# An antibody Fv against an Exiguobacterium glyoxalase-family protein

The target was a glyoxalase/bleomycin resistance protein/dioxygenase from Exiguobacterium. Its site centred on a glycine-rich loop, flanked by a helix, strand residues and exposed lysines.

Target sequence: MKQIHHLCIQTTDYTASKTFYEHLGFELVQESPDFHSRAFNSWLKLGDFYIELQTNKVDETLTSYTKHTAGPVHFALYVDDLQAEVARLEQLGIPFLPKHGGNIYFVVDGHLSKLKAPEGTIIELRDTWTIKE

Starting Fv: VH: EVQLQESGPSLVKPSQTLSLTCSVTGDSVALDYLSWIRKFPGNKLEYMGYIDYDDDTDYHPSLKSRISITRDTSKNQHYLQLSSVTTEDTATYYCANMVKDYWGEGTLVTVSA VL: DIVLTQSPATLSVTPGDSVSLSCRASQSIGGFLHWYQQKSHESPRLLIKYTKQLLSGIPSRFSGSGSGTDFTLSINSVETEDFGMYFCQQPHRLPLTFGGGTKLEIK

The predicted pose of the binder on its target:
């Protein structure tokens, strides 16, 4: 049996990225300062899923991820009440990437919203779980 | 503090192309989603179209054959082009980020021979 | 296209009156309806989003209600600063559309 365990995310602004994921409901479960040439390496948990959040190695410079870079584009969180969650995140000043009519938009049989994390990760929020065949 | 400002000609002759620029200053979040709206004489508003962060556009069906909305994020600018104008295109033109409720002051464009 | 029909076209009132402005959608838009105000010589201003969410800085005398196809903007005790145009706008389906507007004017 296999399961998805975590996603590793690098950031150059540890406090901003950590706060962002905590605002999404992730709970910090381990924080390791000065970890293998990184200022921080931390684990955050939401349900059975982890994010490993780490700073760049002190002697490395990160380049920004763009929509023209091959690889991961976003990951998604399911939310029961998307309108309420978006309103809550708007009050916290979280940056959104609007489409169609705004921060919440209709696609096929449900609604989506896209967020931009401080390190550049795109997070999709969605109110439908099942992908129909 | 975000500011949007429309610029371009105030008078255009029929059959020409109307070209307007929206310049965005302050927070760059406004650059990722921008709409053009116009107000006709008689206080009617028309949503003309938008461009989003992914460069996707959608246009009002009555304008679709003659409108183009583009952007240049390196210059913090969005552009509206409306070809083959008639006197029915006389209006005040606004650029706006309607999600954040940021609006330009509007620019009156008169189409007249 | 979703057509938004606003009524009445003009509403003449005395300051202190309470009023209701109607917006009807040609098909269901759930709770996806915004209300804008535009005073003379000003840009439009968002009052209410998603039917009933009052924006920060908007007086509490404004409120919104409705769902599906029938929506109402209410102003409890109109003040002189409230006169102007009111537009509903739907952000639910492309193309995005405005209602025809209601002019609120002094009697």
């Amino acid at each position: 049996m296999k399961q998805i365990h975590h996603l590793c995310i690098q950031t150059t602004d540890y406090t901003a990225s950590k706060t962002f994921y905590e605002h999404l409901g992730f709970e910090l479960v381990q924080e390791s300062p000065d970890f293998h040439s990184r200022a921080f390496n931390s684990w955050l948990k939401l349900g059975d899923f982890y994010i490993e959040l780490q700073t760049n190695k002190v002697d490395e410079t990160l380049t920004s991820y763009t929509k023209h870079t091959a690889g991961p584009v976003h990951f998604a969180l399911y939310v029961d009440d998307l309108q309420a969650e978006v309103a809550r995140l708007e009050q916290l000043g979280i940056p959104f990437l609007p489409k169609h009519g705004g921060n919440i938009y209709f696609v096929v049989d449900g609604h989506l919203s896209k967020l931009k994390a401080p390190e550049g990760t795109i997070i999709e929020l969605r109110d439908t779980w099942t992908i129909k065949e | 503090e975000v500011q949007l400002q429309e610029s371009g000609p105030s008078l255009v002759k029929p059959s020409q192309t109307l070209s307007l620029t929206c310049s965005v200053t302050g927070d760059s979040v406004a650059l990722d989603y921008l709409s053009w709206i116009r107000k006709f004489p008689g206080n009617k508003l028309e949503y003309m179209g938008y461009i989003d962060y992914d460069d996707d556009t959608d246009y009002h069906p009555s304008l679709k054959s003659r409108i183009s909305i583009t952007r240049d994020t390196s210059k913090n600018q969005h552009y509206l082009q409306l070809s083959s104008v008639t006197t029915e295109d006389t209006a005040t033109y606004y650029c706006a980020n309607m999600v954040k409720d940021y609006w330009g002051e509007g620019t009156l464009v008169t189409v007249s021979a | 296209d979703i057509v938004l029909t606003q009524s009445p076209a003009t509403l003449s009132v005395t300051p202190g009156d309470s009023v209701s402005l109607s917006c009807r959608a040609s098909q269901s838009i759930g709770g996806f309806l915004h209300w804008y105000q535009q005073k003379s010589h000003e840009s439009p201003r968002l009052l209410i989003k998603y039917t009933k969410q009052l924006l920060s800085g908007i007086p509490s005398r404004f409120s919104g209600s409705g769902s599906g196809t029938d929506f109402t903007l209410s102003i409890n005790s109109v003040e002189t600063e409230d006169f102007g145009m009111y537009f509903c706008q739907q952000p639910h389906r492309l193309p995005l559309t405005f209602g025809g507007g209601t002019k609120l004017e002094i009697k």

Heavy- and light-chain residues carry the prefixes H: and L: and are numbered sequentially along each chain; unprefixed residues are the target's. All structures and outcomes were computed from models of the interface rather than measured.

## The flanks at Lys99 and Ile104

Trial 1 combined H:D56N, L:F32K and L:Y50W, and the variant looked like a far worse predicted binder than the starting design. H:Asp56 had formed a salt bridge with Lys99, L:Phe32 had rested on Ile104 and His111, and L:Tyr50 on Gln83 and Ile104. The variant could not be placed reliably, so its contacts were unknown. A lysine beside hydrophobic Ile104 was one plausible liability.

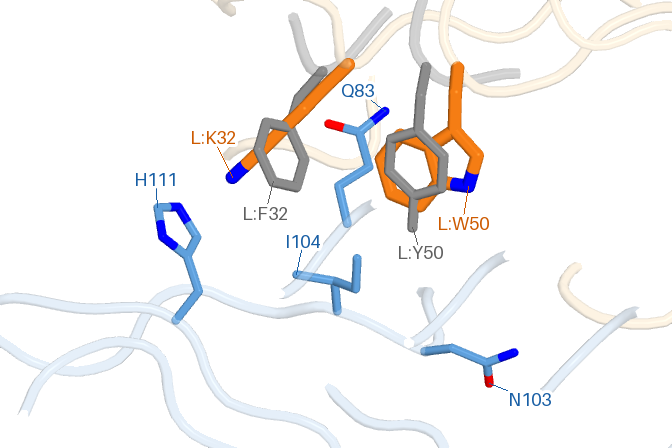
L:Y50W and L:F32K near Gln83, Ile104 and His111, with old side chains gray, new ones orange and target residues blue. Dashes in these pictures mark polar contacts in a single prediction; a bond that most other predictions lack is treated as absent in the text.

With H:D32R and H:D56R, in trial 2, predicted recognition continued essentially unaltered. H:Asp32 in CDR-H1 had only grazed Leu97, and arginine found no lasting partner. H:Arg56 in CDR-H2 replaced the bridge to Lys99 with a like charge, and H:Asp55 lost its bridge to Lys67. Water may have screened these charges enough to make the reversal tolerable.

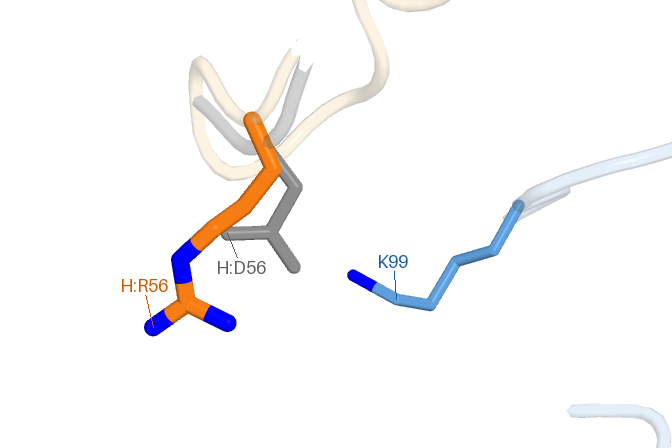
H:D56R beside Lys99.

Trial 3 introduced L:G31T and L:F32Y in CDR-L1, and the target was predicted to be held more tightly. Threonine hydrogen-bonded to Gln83, where glycine had offered nothing. Tyrosine kept the packing on Ile104 and His111, reached Gln83 and added a hydrogen bond to His111. L:Gln53 and L:His92 also gained hydrogen bonds, although two contacts with Lys67 lapsed. Adding polar partners while keeping the ring probably suited this mixed surface. Both substitutions entered the current lead.

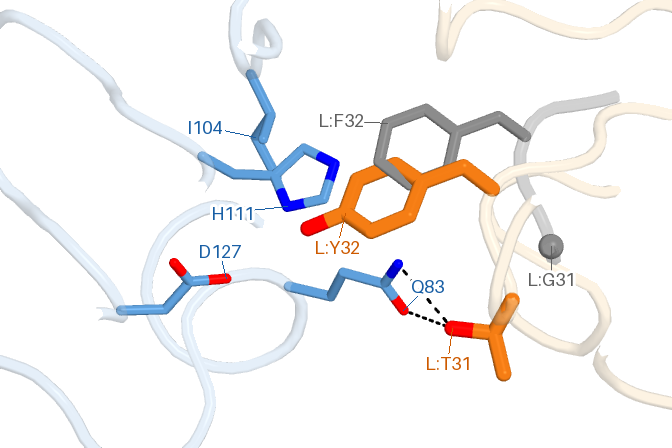
L:F32Y and L:G31T with Gln83, Ile104 and His111.

## The loop around His100 and its neighbours

For predicted binding, H:Y33I, H:D54I and L:Y50S together were severely detrimental in trial 4. H:Tyr33 had lain along Pro98, Lys99 and His100, hydrogen-bonding to the loop backbone; isoleucine kept only the packing on the first two. H:Ile54 exchanged a salt bridge to Lys67 for packing and a backbone hydrogen bond. L:Ser50 hydrogen-bonded to Gln83 but left Ile104. Losing two broad rings at once may have been the main cost.

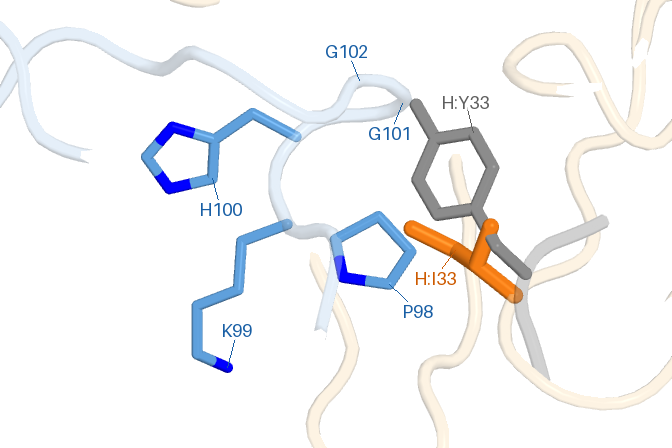
H:Y33I against the loop from Pro98 to Gly102.

Trial 5 built L:H92F and L:L94T into CDR-L3, and the variant was modelled as neither stronger nor weaker. Histidine had touched Phe106 and hydrogen-bonded to His111; phenylalanine packed on His111 and bonded to it through the backbone. Threonine, like leucine, met His100. H:Tyr33 gained contacts with Gly101 while H:Tyr53 lost those with Pro98 and Lys99, suggesting an even exchange. Neither substitution was kept at this point.

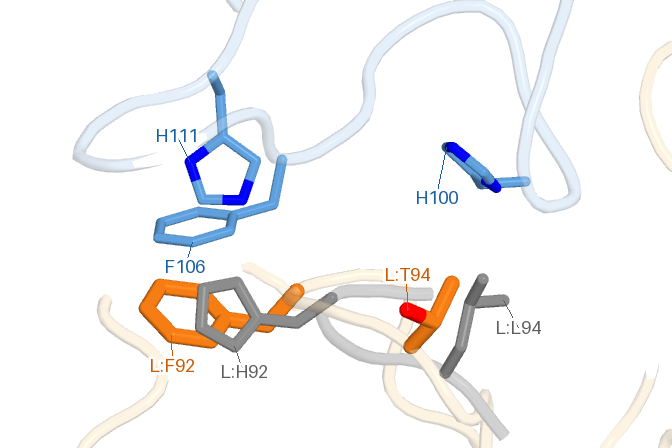
L:H92F and L:L94T with His100, Phe106 and His111.

The H:Y53F, H:D56G and L:Y32I variant of trial 6 looked like a much worse binder in the models. H:Phe53 kept Leu97 and Lys99 but lost Pro98, and glycine gave up the bridge to Lys99. L:Ile32 retained only packing on His111, while L:Gln53 and L:His92 lost their hydrogen bonds. Since position H:56 had tolerated charge reversal, the depleted light-chain patch was the likelier cause.

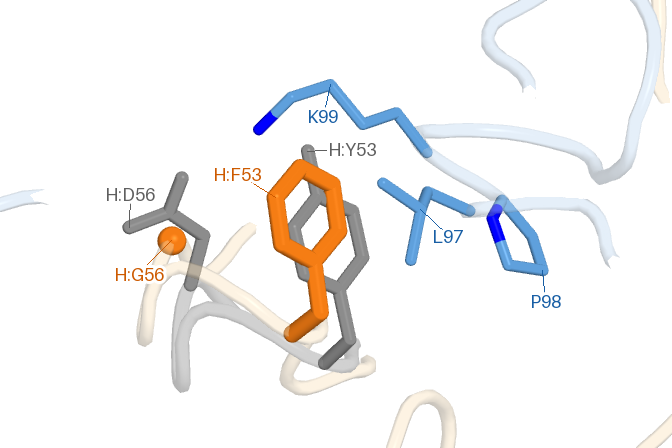
H:Y53F and H:D56G near Leu97, Pro98 and Lys99.

When trial 7 made H:Y33P and H:Y50W, recognition was predicted to stay about the same. Proline touched only Pro98 and gave up the tyrosine's hydrogen bonds to the loop. In CDR-H2, H:Trp50 lost a hydrogen bond to the His100 backbone but covered Lys99 as well as His100. The larger ring may have compensated for the missing one. The current lead stood.

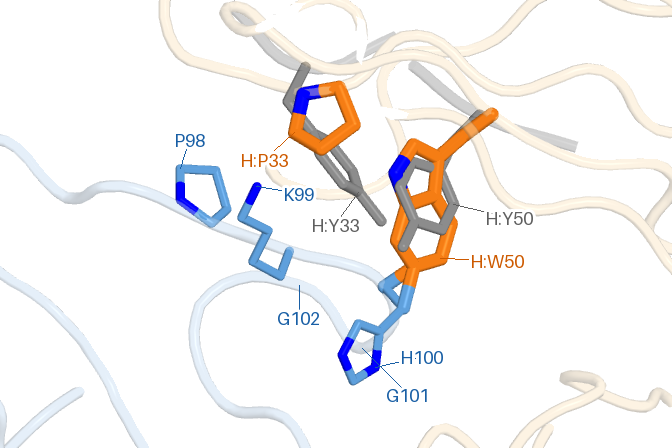
H:Y33P and H:Y50W along the loop from Pro98 to Gly102.

With H:S35D, H:D56E and L:H92F, in trial 8, the target was expected to be held more tightly. H:Asp35 just reached Gly101, where serine had made no regular contact, and H:Glu56 preserved the bridge to Lys99. L:Phe92 again moved from Phe106 onto His111, and H:Tyr33 gained contacts with Gly101. Similar shifts had brought no gain in trial 5, so the acidic substitutions may have mattered, though neither was tested alone. All three were carried forward.

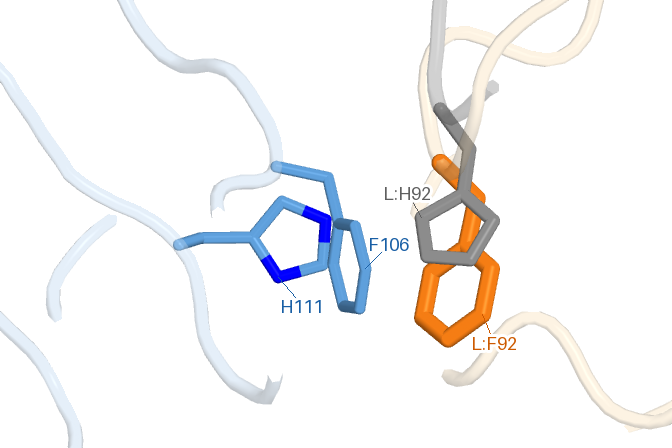
L:H92F with Phe106 and His111.

In trial 9, H:L31A, L:T51V and L:L94T were jointly beneficial to predicted binding. Neither H:31 in CDR-H1 nor L:51 in CDR-L2 engaged the target before or after. The smaller, more polar L:Thr94 kept leucine's contact with His100, which H:Asp58 now also touched. These contacts hardly explained the gain, and subtle changes in loop shape remained a possibility. The variant became the current lead.

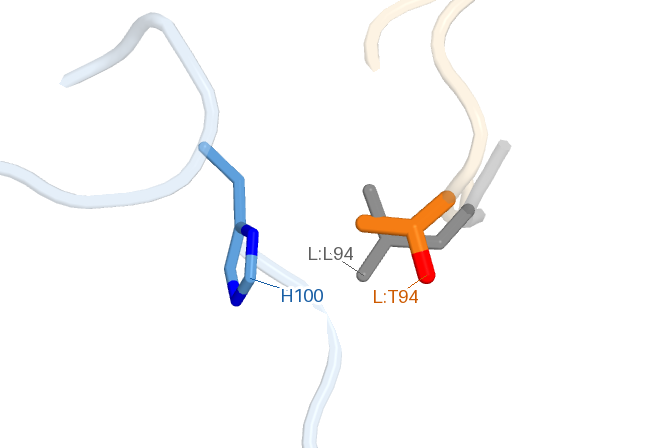
L:L94T beside His100.

## The helix and the lysine edge

Trial 10 built L:Y32L, L:Q53I and L:T94W into the current lead, producing a weaker predicted binder. L:Leu32 touched the same three residues as tyrosine, L:Ile53 skimmed Gln83 and Ala87 as glutamine had, and L:Trp94 stayed on His100. L:Tyr50 gained contacts with Ala87 and Glu90, but the heavy chain lost some with Lys67, Lys99 and His100. The bulky tryptophan may have crowded the loop, or leucine may have fitted less closely than a flat ring.

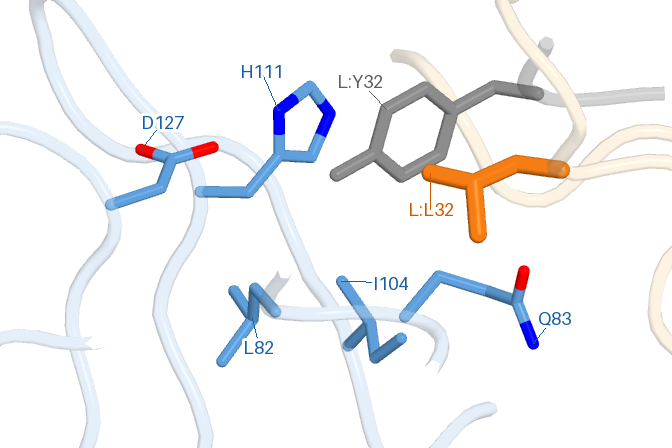
L:Y32L with Gln83, Ile104 and His111.

The H:Y50N and L:K49F variant of trial 11 looked like a worse binder by computation. Asparagine only brushed His100 and Gly101, whereas tyrosine had packed against Lys99 and His100. Framework residue L:Lys49 had paired with Glu90 on the helix, and phenylalanine made no consistent contact. Either loss could have accounted for the decline.

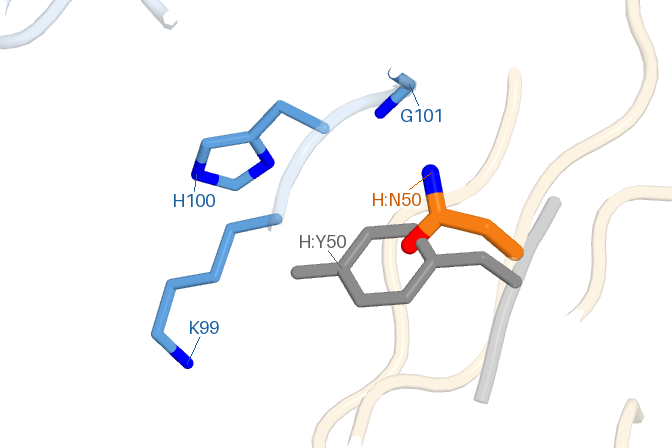
H:Y50N near Lys99, His100 and Gly101.

After H:D52S, H:Y53R and H:E56G, in trial 12, predicted recognition was essentially unchanged. H:Ser52 surrendered a bridge to Lys99 and merely grazed Pro98, while H:Gly56 abandoned bridges to Lys67 and Lys99. H:Arg53 left Leu97 and lay near the like charge of Lys116. As in trial 2, these ion pairs appeared to contribute little net benefit. The substitutions were not kept.

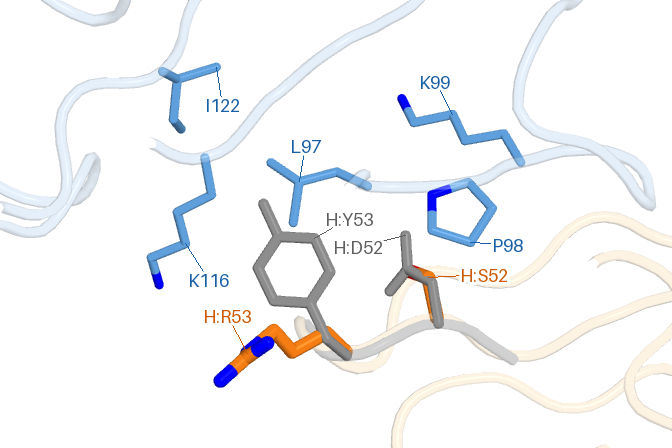
H:Y53R and H:D52S near Leu97, Pro98, Lys99 and Lys116.

## The strand at His111 and its surroundings

With L:T31H, L:P91L and L:F92I, in trial 13, the target was predicted to be held far more weakly. L:His31 hydrogen-bonded to Gln83 through the backbone, replacing threonine's bond. L:Leu91, like proline, made only marginal contacts. L:Ile92 kept the backbone bond to His111 but lost the ring's packing. That loss, perhaps with a reshaping of CDR-L3 once its proline was gone, could explain the drop.

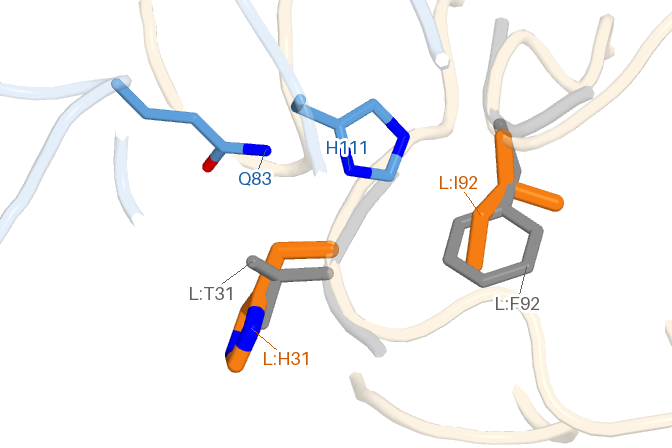
L:F92I and L:T31H with Gln83 and His111.

Trial 14 joined H:D54Y, H:V99F and L:F92A, a detrimental set for modelled binding. H:Tyr54 packed on Lys67 and Leu97 but forfeited a salt bridge. In CDR-H3, H:Phe99 added Gly101 and Asn103 to valine's contacts with Pro98 and Gly102, while H:Tyr33 lost its packing on Gly101. L:Ala92 lost both the packing and the hydrogen bond at His111. The wider coverage of the loop apparently did not repay these losses.

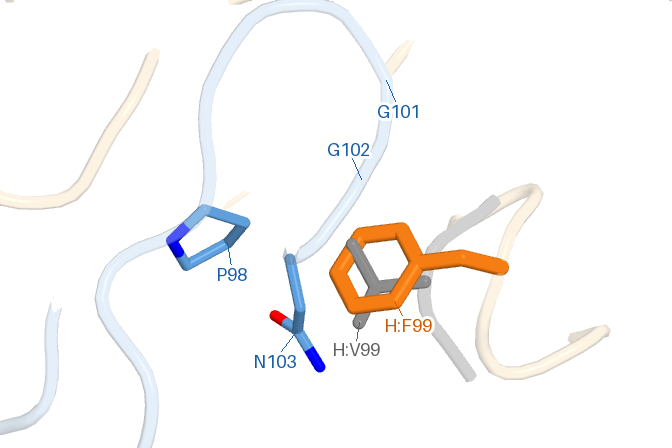
H:V99F against Pro98, Gly101, Gly102 and Asn103.

Trial 15 built H:D52E, L:Y32R and L:Y50R into the current lead, giving a much weaker predicted binder. H:Glu52 kept the bridge to Lys99 and added a hydrogen bond to the His100 backbone. L:Arg32 hydrogen-bonded to His111 and L:Arg50 paired with Glu90, but neither retained the tyrosines' packing on Gln83 and Ile104, and the Fv shifted on the target. New polar bonds seemed a poor replacement for that aromatic cover.

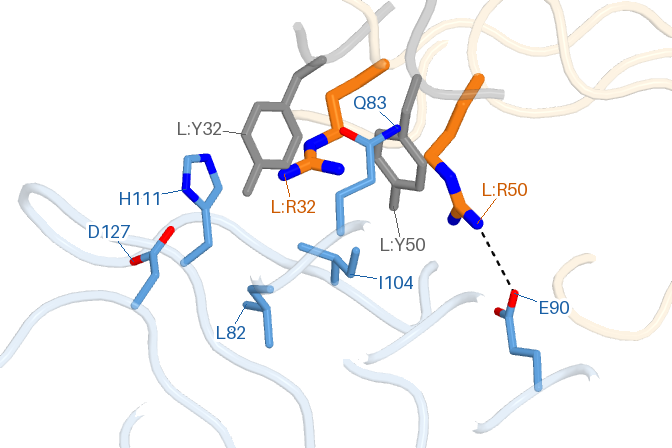
L:Y32R and L:Y50R near Gln83, Glu90, Ile104 and His111.

## The assembled interface

The best design came from trial 9 and carried H:L31A, H:S35D, H:D56E, L:G31T, L:F32Y, L:T51V, L:H92F and L:L94T. Its interface was modelled with confidence, and its predicted binding far exceeded that of the start.

Final Fv: VH: EVQLQESGPSLVKPSQTLSLTCSVTGDSVAADYLDWIRKFPGNKLEYMGYIDYDDETDYHPSLKSRISITRDTSKNQHYLQLSSVTTEDTATYYCANMVKDYWGEGTLVTVSA VL: DIVLTQSPATLSVTPGDSVSLSCRASQSIGTYLHWYQQKSHESPRLLIKYVKQLLSGIPSRFSGSGSGTDFTLSINSVETEDFGMYFCQQPFRTPLTFGGGTKLEIK

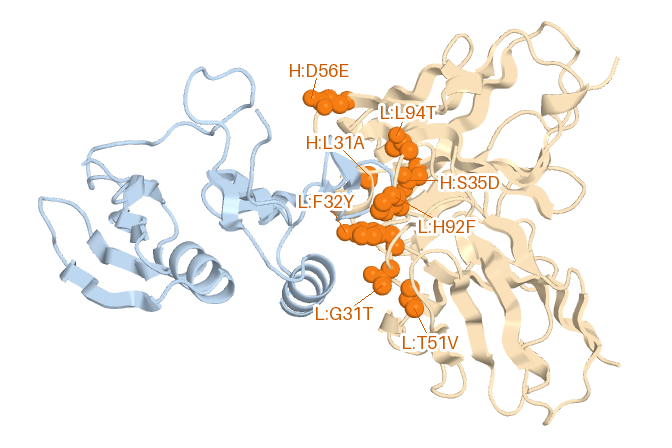
The final complex, with the target pale blue, the binder pale orange and side chains differing from the start as orange spheres.

Although substitutions always came in groups, the predictions consistently favored aromatic cover of Gln83, Ile104 and His111, supplied by L:Tyr32, L:Tyr50 and L:Phe92, with L:Thr31 hydrogen-bonding to Gln83. On the loop from Pro98 to Gly102, they favored a ring at H:50, supported by H:Tyr33 (replaceable by proline alongside H:Trp50) and compact residues at H:99 and L:94. L:Lys49 complemented Glu90, while the CDR-H2 acids facing Lys67 and Lys99 suited the site but appeared partly dispensable. The changes to avoid were trading the light-chain rings for small, aliphatic or positively charged side chains, and probably shrinking H:50 or adding bulk at H:99 or L:94.